User: A loop tyrosine on a bacterial dTDP-4-dehydrorhamnose 3,5-epimerase meets both a strand and a loop of a designed minibinder. The sequences follow.

Target: MQVEDLDGVLLFTPKVFGDERGFFYESWNQQKFLELLQIHGQKVTEFVQDNHSRSCCGVLRGLHYQLPPHAQGKLVRCVVGEILDVAVDIRCNSHTFGKSQTVVLSSQNHKQLWVPPGFAHGFLTLSENAEVLYKTTDFWSRDS

Starting binder: MDTLRIELSANGNEASLDLNAEQVEALKILLENDDDFFDFDDDDEDDEEFSDIAAAIKAMLMQLRPQRPSDSEYFGIDPKSFLEVLKKIIR

Here is the predicted structure of the unmutated complex.
Amino acid sequence: MQVEDLDGVLLFTPKVFGDERGFFYESWNQQKFLELLQIHGQKVTEFVQDNHSRSCCGVLRGLHYQLPPHAQGKLVRCVVGEILDVAVDIRCNSHTFGKSQTVVLSSQNHKQLWVPPGFAHGFLTLSENAEVLYKTTDFWSRDS
Amino acid sequence: MDTLRIELSANGNEASLDLNAEQVEALKILLENDDDFFDFDDDDEDDEEFSDIAAAIKAMLMQLRPQRPSDSEYFGIDPKSFLEVLKKIIR
């Protein structure tokens, strides 16, 4: 597992095993993930929800954010097609406030983006269709 | 990309904007000269054709902002930060 720190946003590149017939990799391991967060100076976080979306080309889902107490961390991956994933630092006391990170996530590169609490998140679908899976650290609520 | 749909949301508030191909091309041009992207309201009428897209984006962002951001650890997305995102994604 390779990790790149992008001003608090972490880009994971898993080790993928396979050949022309197919592939296998460990897409998430809780213990390894929490250790990697801790190595990069981030709080230990538990995921409580998985989400799955499908979008067509030219749809920018986001940007989305929630303020405390409902701030969410997200682990994002693209399993069909290709997206441009975006995170924006919205922490008021951050030296990188307002700065954005953009990363291509695809079914071909298997990369995953950790978007911690305090960042707004969205993604633009680049392929004809894309399917995105993401884990969140707080429950989604549509009610009030 | 030919069209662009933007879907913003924060704390239960949602806003969206659909741009057709001509509007996406106009947005690309506006973003090249972004010094006054939101300052068109100082000038006037001839700029309004290009500023209609800018005004729509500004209105969308204003719909999502809480009135008292000083009480939060997080501000939300300011307009300049959103324009930088748009530059990166549609170049």
């Amino acid at each position: 597992m390779q990790v790149e720190d992008l001003d608090g946003v972490l880009l994971f590149t898993p080790k993928v095993f396979g050949d022309e017939r197919g592939f296998f990799y460990e897409s998430w391991n809780q213990q390894k993930f929490l250790e990697l967060l801790q190595i990069h100076g981030q709080k230990v976080t538990e995921f409580v929800q998985d989400n799955h979306s499908r979008s067509c080309c030219g749809v920018l889902r986001g940007l989305h954010y929630q303020l405390p107490p409902h701030a969410q961390g997200k682990l994002v991956r693209c399993v069909v097609g290709e997206i441009l994933d975006v995170a924006v630092d919205i922490r008021c006391n951050s030296h990188t406030f307002g700065k954005s990170q953009t990363v291509v996530l695809s079914s071909q590169n298997h990369k995953q983006l950790w978007v911690p609490p305090g960042f707004a998140h969205g993604f633009l679908t680049l392929s004809e269709n894309a399917e995105v899976l993401y884990k969140t650290t707080d429950f989604w609520s549509r009610d009030s | 990309m030919d069209t662009l749909r933007i879907e913003l949301s924060a704390n239960g508030n949602e806003a969206s904007l659909d741009l057709n191909a001509e509007q996406v091309e106009a947005l690309k041009i506006l973003l090249e000269n972004d010094d006054d992207f939101f300052d068109f309201d100082d000038d006037d009428e001839d700029d309004e054709e290009f500023s209609d897209i800018a005004a729509a984006i500004k209105a969308m962002l204003m719909q999502l902002r809480p009135q008292r951001p000083s009480d939060s650890e997080y501000f939300g997305i300011d307009p300049k930060s959103f324009l930088e995102v748009l530059k990166k994604i549609i170049r």

How does the binder sit around that tyrosine?

Reply: Its first strand pairs backbone to backbone with the target from Gly58 to that residue, Tyr65. A long binder loop lies near target Ile90, and its third helix covers nonpolar side chains on the target's strands. All structures are computed, and each effect comes from comparing predicted interfaces, not from measurement. Every swap is in the binder, and each mutant is compared with the baseline, the best design so far.

User: What about aspartate in place of Asn11, a loop residue hydrogen-bonded to target Tyr65 and Leu67, with alanine in place of Val85, which rests on target Val86 from the helix?

Reply: Predicted affinity hardly moves. Aspartate, similar in shape, keeps both bonds. Alanine makes little contact, but binder Ile89 now reaches target Val86, perhaps compensating.

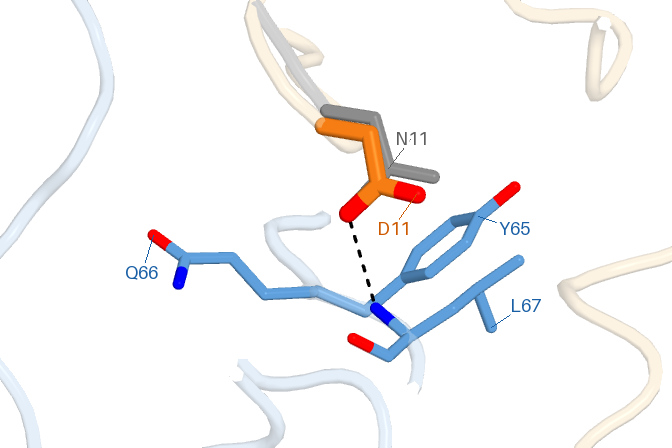
Aspartate in place of Asn11 beside Tyr65, Gln66 and Leu67, with the old side chain gray, the new one orange and target residues blue. Throughout, dashed lines are the polar contacts of just the one model drawn; only those that persist from model to model count as bonds in the text.

User: And threonine in place of Leu4, which grazes target Leu60, with tyrosine in place of Phe75, a loop residue against target Cys92 and Phe97?

Reply: The predicted loss is large, and no reliable pose emerges. The added hydroxyl may suit those nonpolar neighbours poorly, but either swap could be responsible.

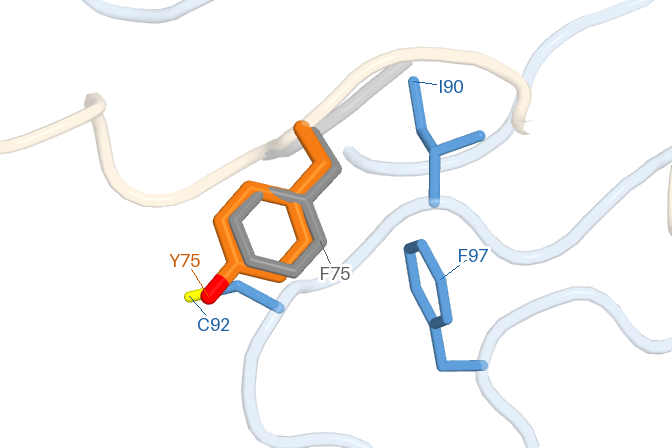
Tyrosine in place of Phe75, with target Ile90, Cys92 and Phe97.

User: Strand residue Ser9 hydrogen-bonds to target His64, and loop residue Glu73 to target Cys92 through the backbone. What about asparagine in place of Ser9 and glutamine in place of Glu73?

Reply: The modelled interaction gets weaker. Asparagine keeps the strand pairing but only leans on His64, and glutamine has no lasting contact. Either lost bond might matter.

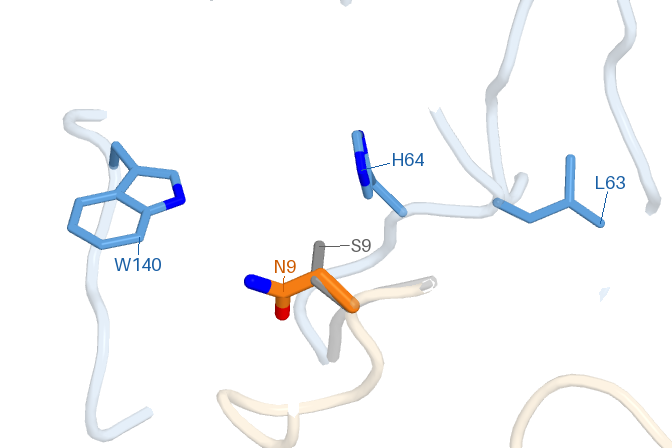
Asparagine in place of Ser9, with target Leu63, His64 and Trp140.

User: What of leucine in place of Ile6, which lies against target Leu60, plus tyrosine in place of Asn11, the partner of target Tyr65 and Leu67?

Reply: This mutant is a poorer predicted binder. Leucine still meets Leu60, though binder Ile89 no longer does. The new tyrosine touches Tyr65 and Leu67 without asparagine's hydrogen bonds, a plausible cost.

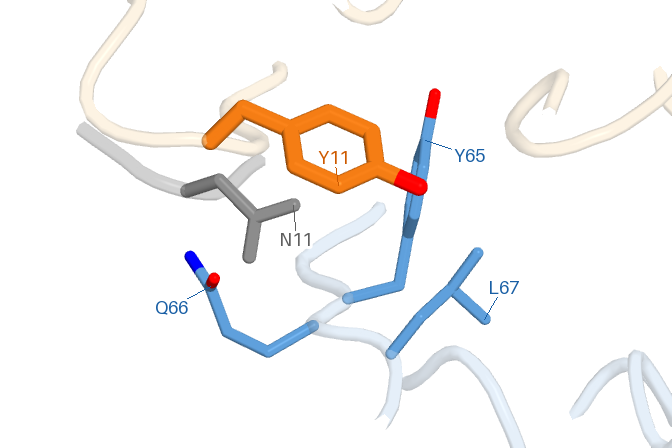
Tyrosine in place of Asn11, with target Tyr65, Gln66 and Leu67.

User: Strand residue Glu7 forms a salt bridge with target Arg61, while loop residue Ser72 brushes target Leu67. How about asparagine in place of Glu7 and leucine in place of Ser72?

Reply: Predicted affinity falls sharply, leaving no trustworthy pose. Neutral asparagine cannot form that salt bridge, a likely problem, though the leucine may contribute.

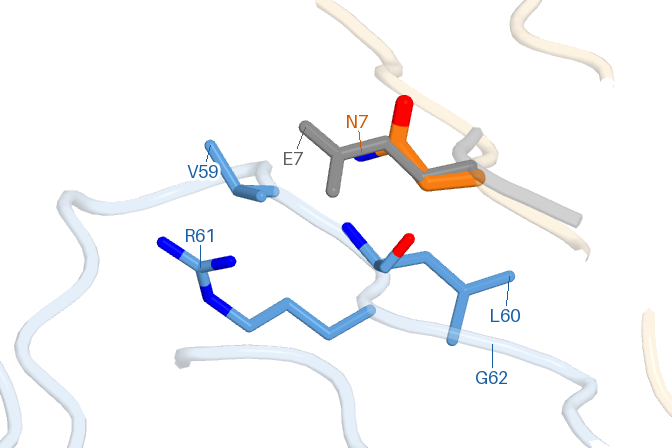
Asparagine in place of Glu7, laid onto the earlier pose, with target Val59, Leu60, Arg61 and Gly62.

User: Loop residue Tyr74 nestles among target Leu67, Pro68, Ala71, Ile90, Arg91 and Gly118. What about histidine in place of Tyr74, with asparagine in place of Ser9 again, next to target His64?

Reply: The pair is predicted to impair binding. Histidine gives up that packing and keeps only a backbone bond, now to target Cys92, probably being too small and polar for the pocket. Asparagine also loses bonds to target His64 and Tyr65.

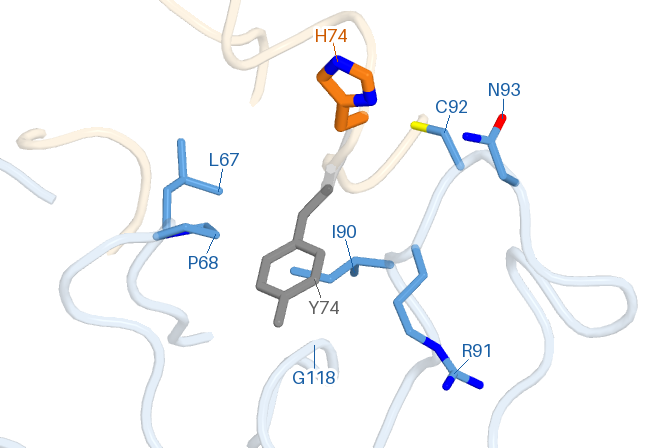
Histidine in place of Tyr74, with target Leu67, Pro68, Ile90, Arg91 and Gly118.

User: And alanine in place of Phe75, which contacts target Cys92 and Phe97, with methionine in place of Ser81, a helix residue hydrogen-bonded to target Gly98?

Reply: That brings a predicted gain, and both swaps enter the baseline. Alanine keeps the backbone bond to target Ile90 and still touches Phe97, while methionine covers Phe97 and Gly98. Binder Ile77 gains a bond to target Tyr65. Shrinking one side chain may make room for the other, although neither swap is isolated.

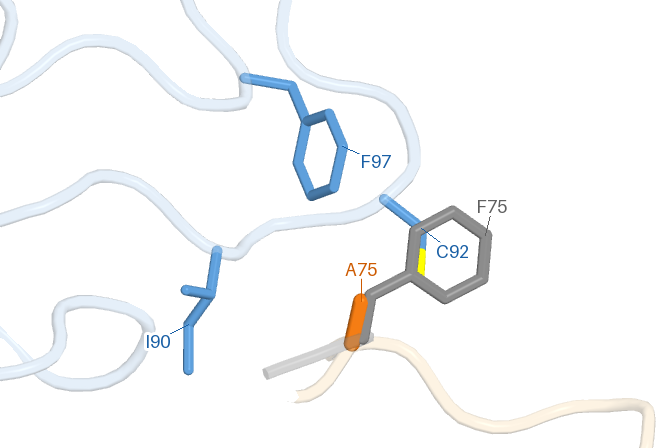
Alanine in place of Phe75, with target Ile90, Cys92 and Phe97.

User: What about glutamine in place of Glu73, bonded to target Cys92, and valine in place of Ile89, which touches target Leu60, Leu84 and Leu124 from the helix?

Reply: The modelled interaction is about as strong, so the baseline stands. Glutamine keeps the backbone bond this time, suggesting the charge is dispensable. The shorter valine reaches only Leu84, at no evident cost.

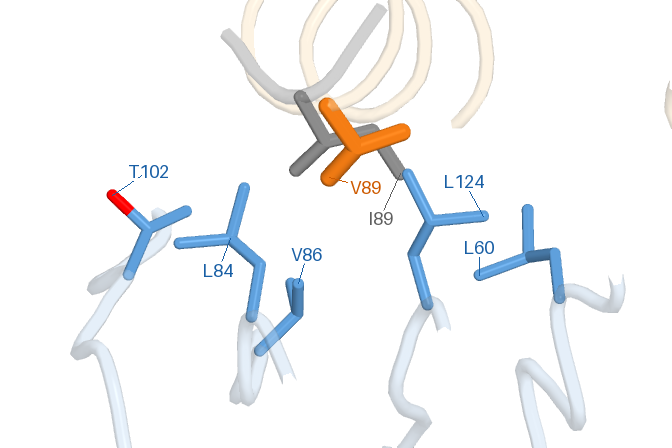
Valine in place of Ile89, with target Leu60, Leu84 and Leu124.

User: In the helix, Met81 covers target Phe97 and Val85 meets target Val86. What happens with phenylalanine in place of Met81 and glutamate in place of Val85?

Reply: The result is a far poorer predicted binder, without a dependable pose. Burying a charge against nonpolar residues is usually costly, and a rigid ring may not fit where flexible methionine does.

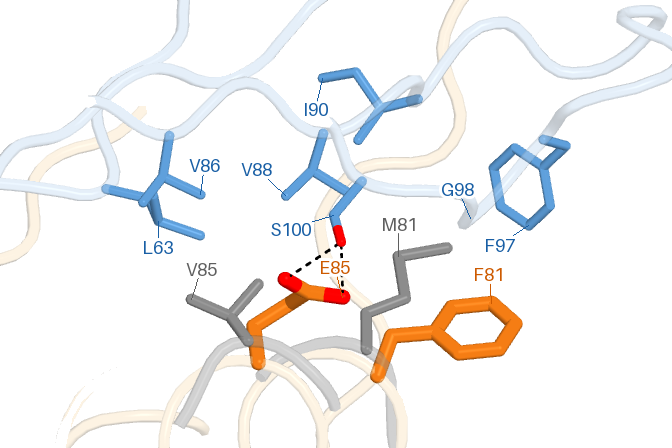
Phenylalanine in place of Met81 and glutamate in place of Val85, with target Leu63, Val86, Val88 and Phe97.

User: How about methionine in place of Ser9, bonded to target Leu63, His64 and Tyr65, and tyrosine in place of Asn11, bonded to target Leu67?

Reply: Predicted affinity falls. Both newcomers touch the target, but all those hydrogen bonds disappear. Bulk at this end of the strand seems to disturb the pairing.

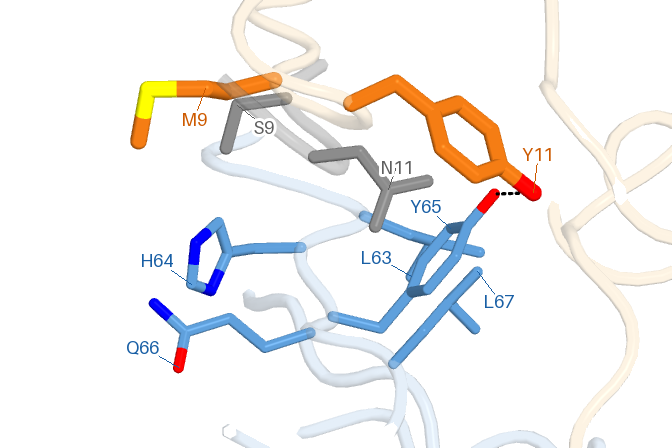
Methionine in place of Ser9 and tyrosine in place of Asn11, with target Leu63, His64, Tyr65 and Leu67.

User: And glycine in place of Ser9, beside target His64, with proline in place of Gly76, a loop residue skimming target Tyr65 and Ile90?

Reply: The modelled interaction gets stronger, making this mutant the baseline. Glycine keeps the backbone pairing without the bond to His64. Proline makes little contact, but binder Ile77 now reaches target Ile90. Proline may stiffen the loop helpfully, though the two swaps' contributions cannot be separated.

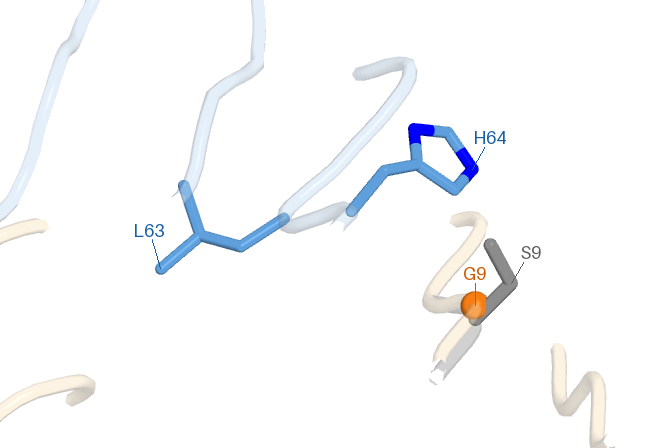
Glycine in place of Ser9, with target Leu63 and His64.

User: Strand residues Ile6 and Leu8 lie on target Leu60 and Leu63. What about glycine in place of Ile6 and glutamate in place of Leu8?

Reply: They are predicted to impair binding severely. Neither holds a contact, the binder shifts, and its Arg5 unpairs from the target. Those nonpolar side chains probably keep the strand in position.

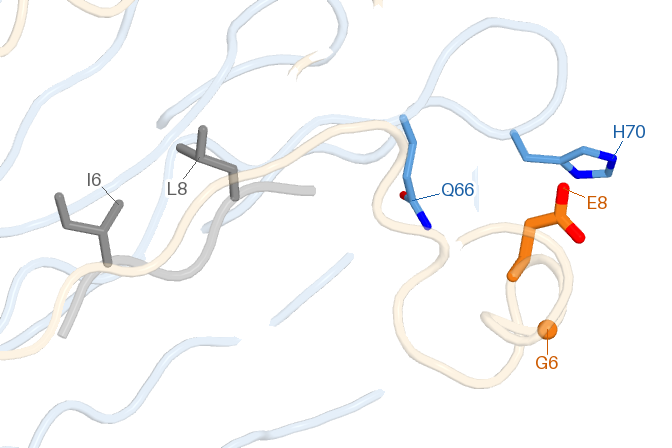
Glycine in place of Ile6 and glutamate in place of Leu8, with the old binder laid onto the new pose and target Gln66 and His70.

User: What of isoleucine in place of Leu8, on target Leu63, with aspartate in place of Asn11, on target Leu67?

Reply: There is no clear predicted gain or loss. Isoleucine only brushes Leu63 but stays nonpolar. Aspartate bonds to target Tyr65 and Leu67, again apparently a workable stand-in for asparagine.

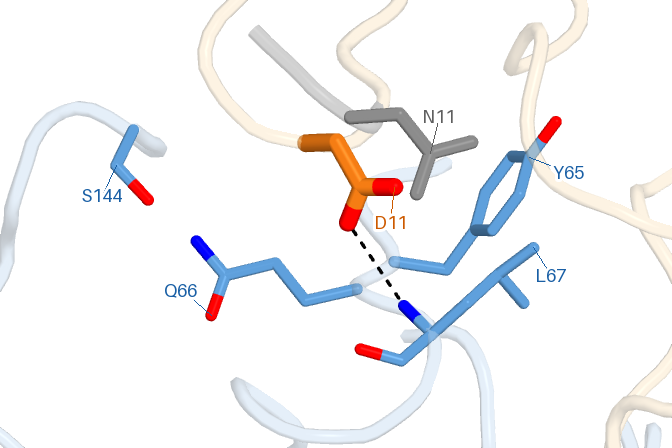
Aspartate in place of Asn11, with target Tyr65, Gln66 and Leu67.

User: In the loop, Ser70 has no regular contact and Pro76 grazes target Tyr65. What about valine in place of Ser70 and isoleucine in place of Pro76?

Reply: Predicted affinity holds level. Valine skims target Leu67 and isoleucine skims Tyr65, so both seem peripheral. Any benefit at position 76 appears not to require proline.

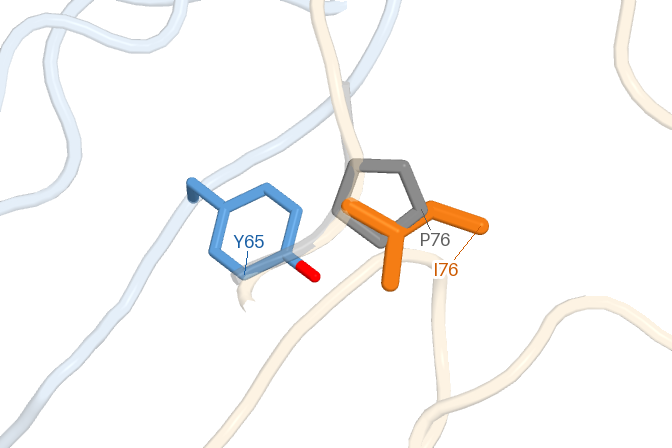
Isoleucine in place of Pro76, with target Tyr65.

User: And phenylalanine in place of Leu4, just touching target Leu60 and Leu124, with tyrosine in place of Arg5, which pairs with the target strand and leans on its Val59?

Reply: This is an equally good predicted binder. Phenylalanine settles against both leucines without evident benefit. Tyrosine retains arginine's contacts, probably because the pairing relies on backbone atoms.

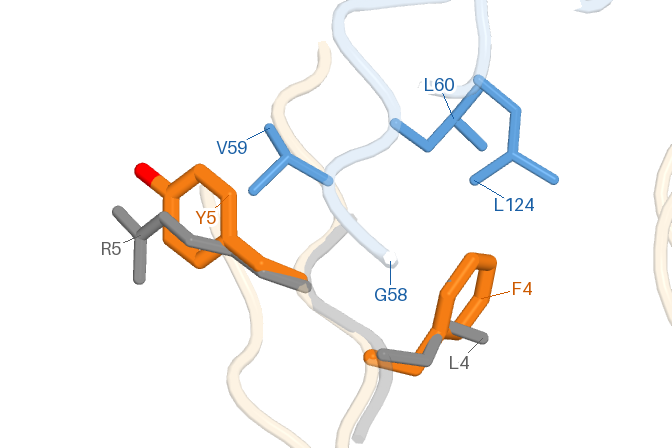
Phenylalanine in place of Leu4 and tyrosine in place of Arg5, with target Gly58, Val59, Leu60 and Leu124.

User: How about glutamine in place of Ile6, on target Leu60, and alanine in place of Glu14, which grazes target Trp140 from the second strand?

Reply: The modelled interaction gets much weaker. The binder moves, its Arg5 unpairs, glutamine finds no stable partner, and alanine only brushes target Tyr65 and Gln66. The resemblance to the mutant with glycine at position 6 suggests a need for nonpolar bulk there.

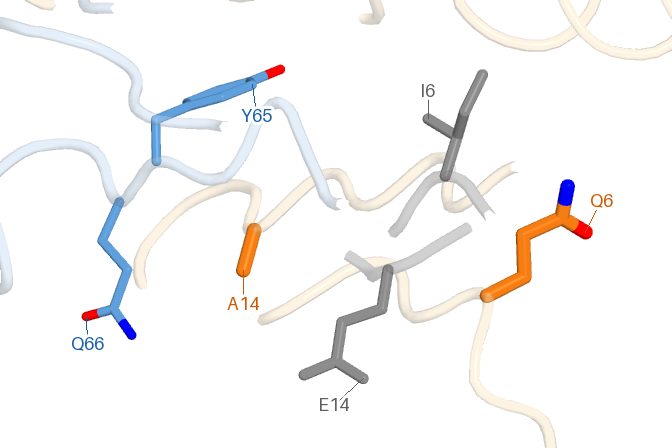
Glutamine in place of Ile6 and alanine in place of Glu14, with the old binder laid onto the new pose and target Tyr65 and Gln66.

User: Gly9 pairs with target Leu63 and Tyr65, and helix residue Lys88 contacts target Ser100 and Thr102. What about serine in place of Gly9 and arginine in place of Lys88?

Reply: Predicted binding is essentially unchanged. Serine regains its bond to target His64, and arginine hydrogen-bonds to Ser100 and Thr102. Position 9 seems to accept either small residue.

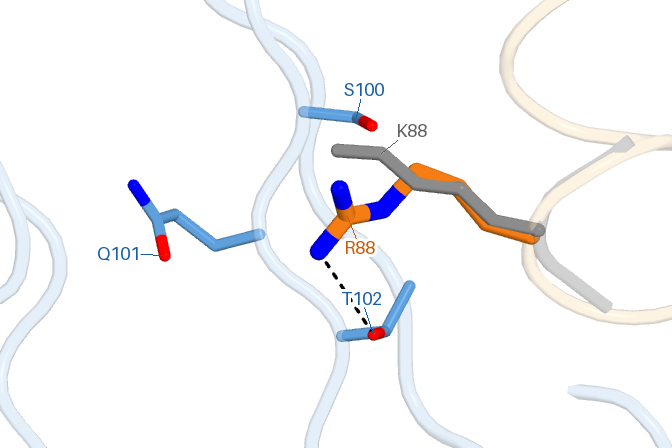
Arginine in place of Lys88, with target Ser100, Gln101 and Thr102.

User: What about aspartate in place of Asn11, at target Leu67, and asparagine in place of Tyr74, in the pocket by target Pro68 and Ile90?

Reply: A large predicted loss follows. The binder shifts, the new asparagine moves to target His64 and Gln66, and aspartate loses contact. Since aspartate is tolerated in other mutants, the emptied pocket is the likelier cause.

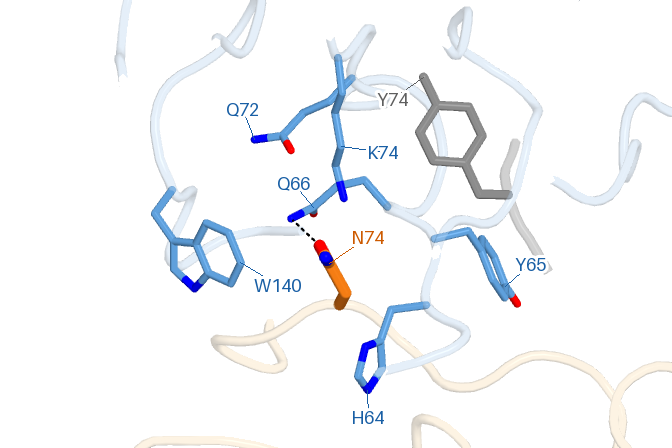
Asparagine in place of Tyr74, with the old binder laid onto the new pose and target His64, Tyr65 and Gln66.

User: And methionine in place of Tyr74, in that pocket, with leucine in place of the binder's Ile90, which skims target Leu124?

Reply: Predicted affinity stays about the same. Methionine retains most of the pocket contacts, and leucine remains marginal. Nonpolar bulk seems to matter more here than a ring.

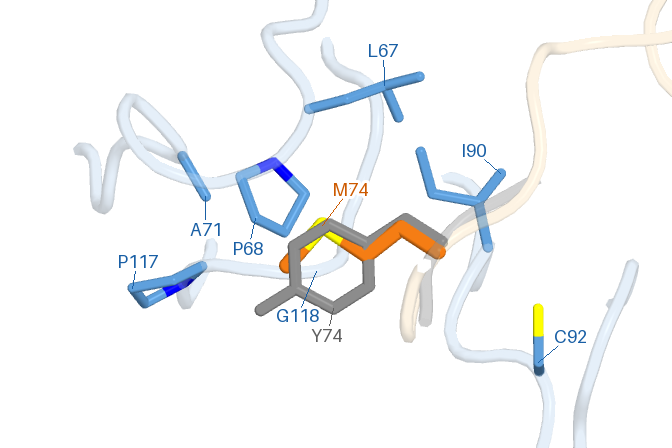
Methionine in place of Tyr74, with target Leu67, Pro68, Ala71, Ile90 and Gly118.

User: Which design comes out best?

Reply: The standing baseline, a better predicted binder than the start. It carries glycine in place of Ser9, alanine in place of Phe75, proline in place of Gly76 and methionine in place of Ser81.

Its sequence is: MDTLRIELGANGNEASLDLNAEQVEALKILLENDDDFFDFDDDDEDDEEFSDIAAAIKAMLMQLRPQRPSDSEYAPIDPKMFLEVLKKIIR

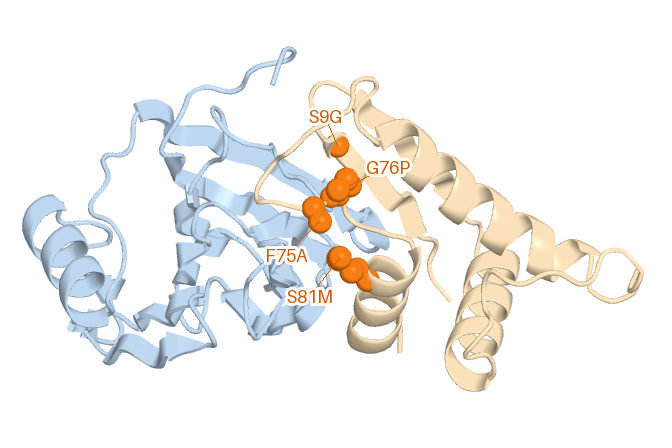
The final complex, with the target pale blue, the binder pale orange and side chains that differ from the start as orange spheres.

User: What does this target want from a binder?

Reply: The predictions favor a paired strand with isoleucine at binder position 6 against target Leu60, glutamate at 7 facing target Arg61, and a nonpolar residue at 8 by target Leu63. They favor glycine or serine at 9 and asparagine or aspartate at 11.

In the binder's loop, they favor tyrosine or methionine at 74 to fill the pocket, with Ile77 against target Tyr65. Alanine at 75 and methionine at 81 together suit target Phe97. The helix does well with nonpolar residues at 85 and 89, and lysine or arginine at 88.

Because the swaps come in pairs, individual causes remain inferences. Still, the predictions argue against bulk at 9 or 11, glycine or glutamine at 6, charge at 8 or 85, and smaller polar residues at 74.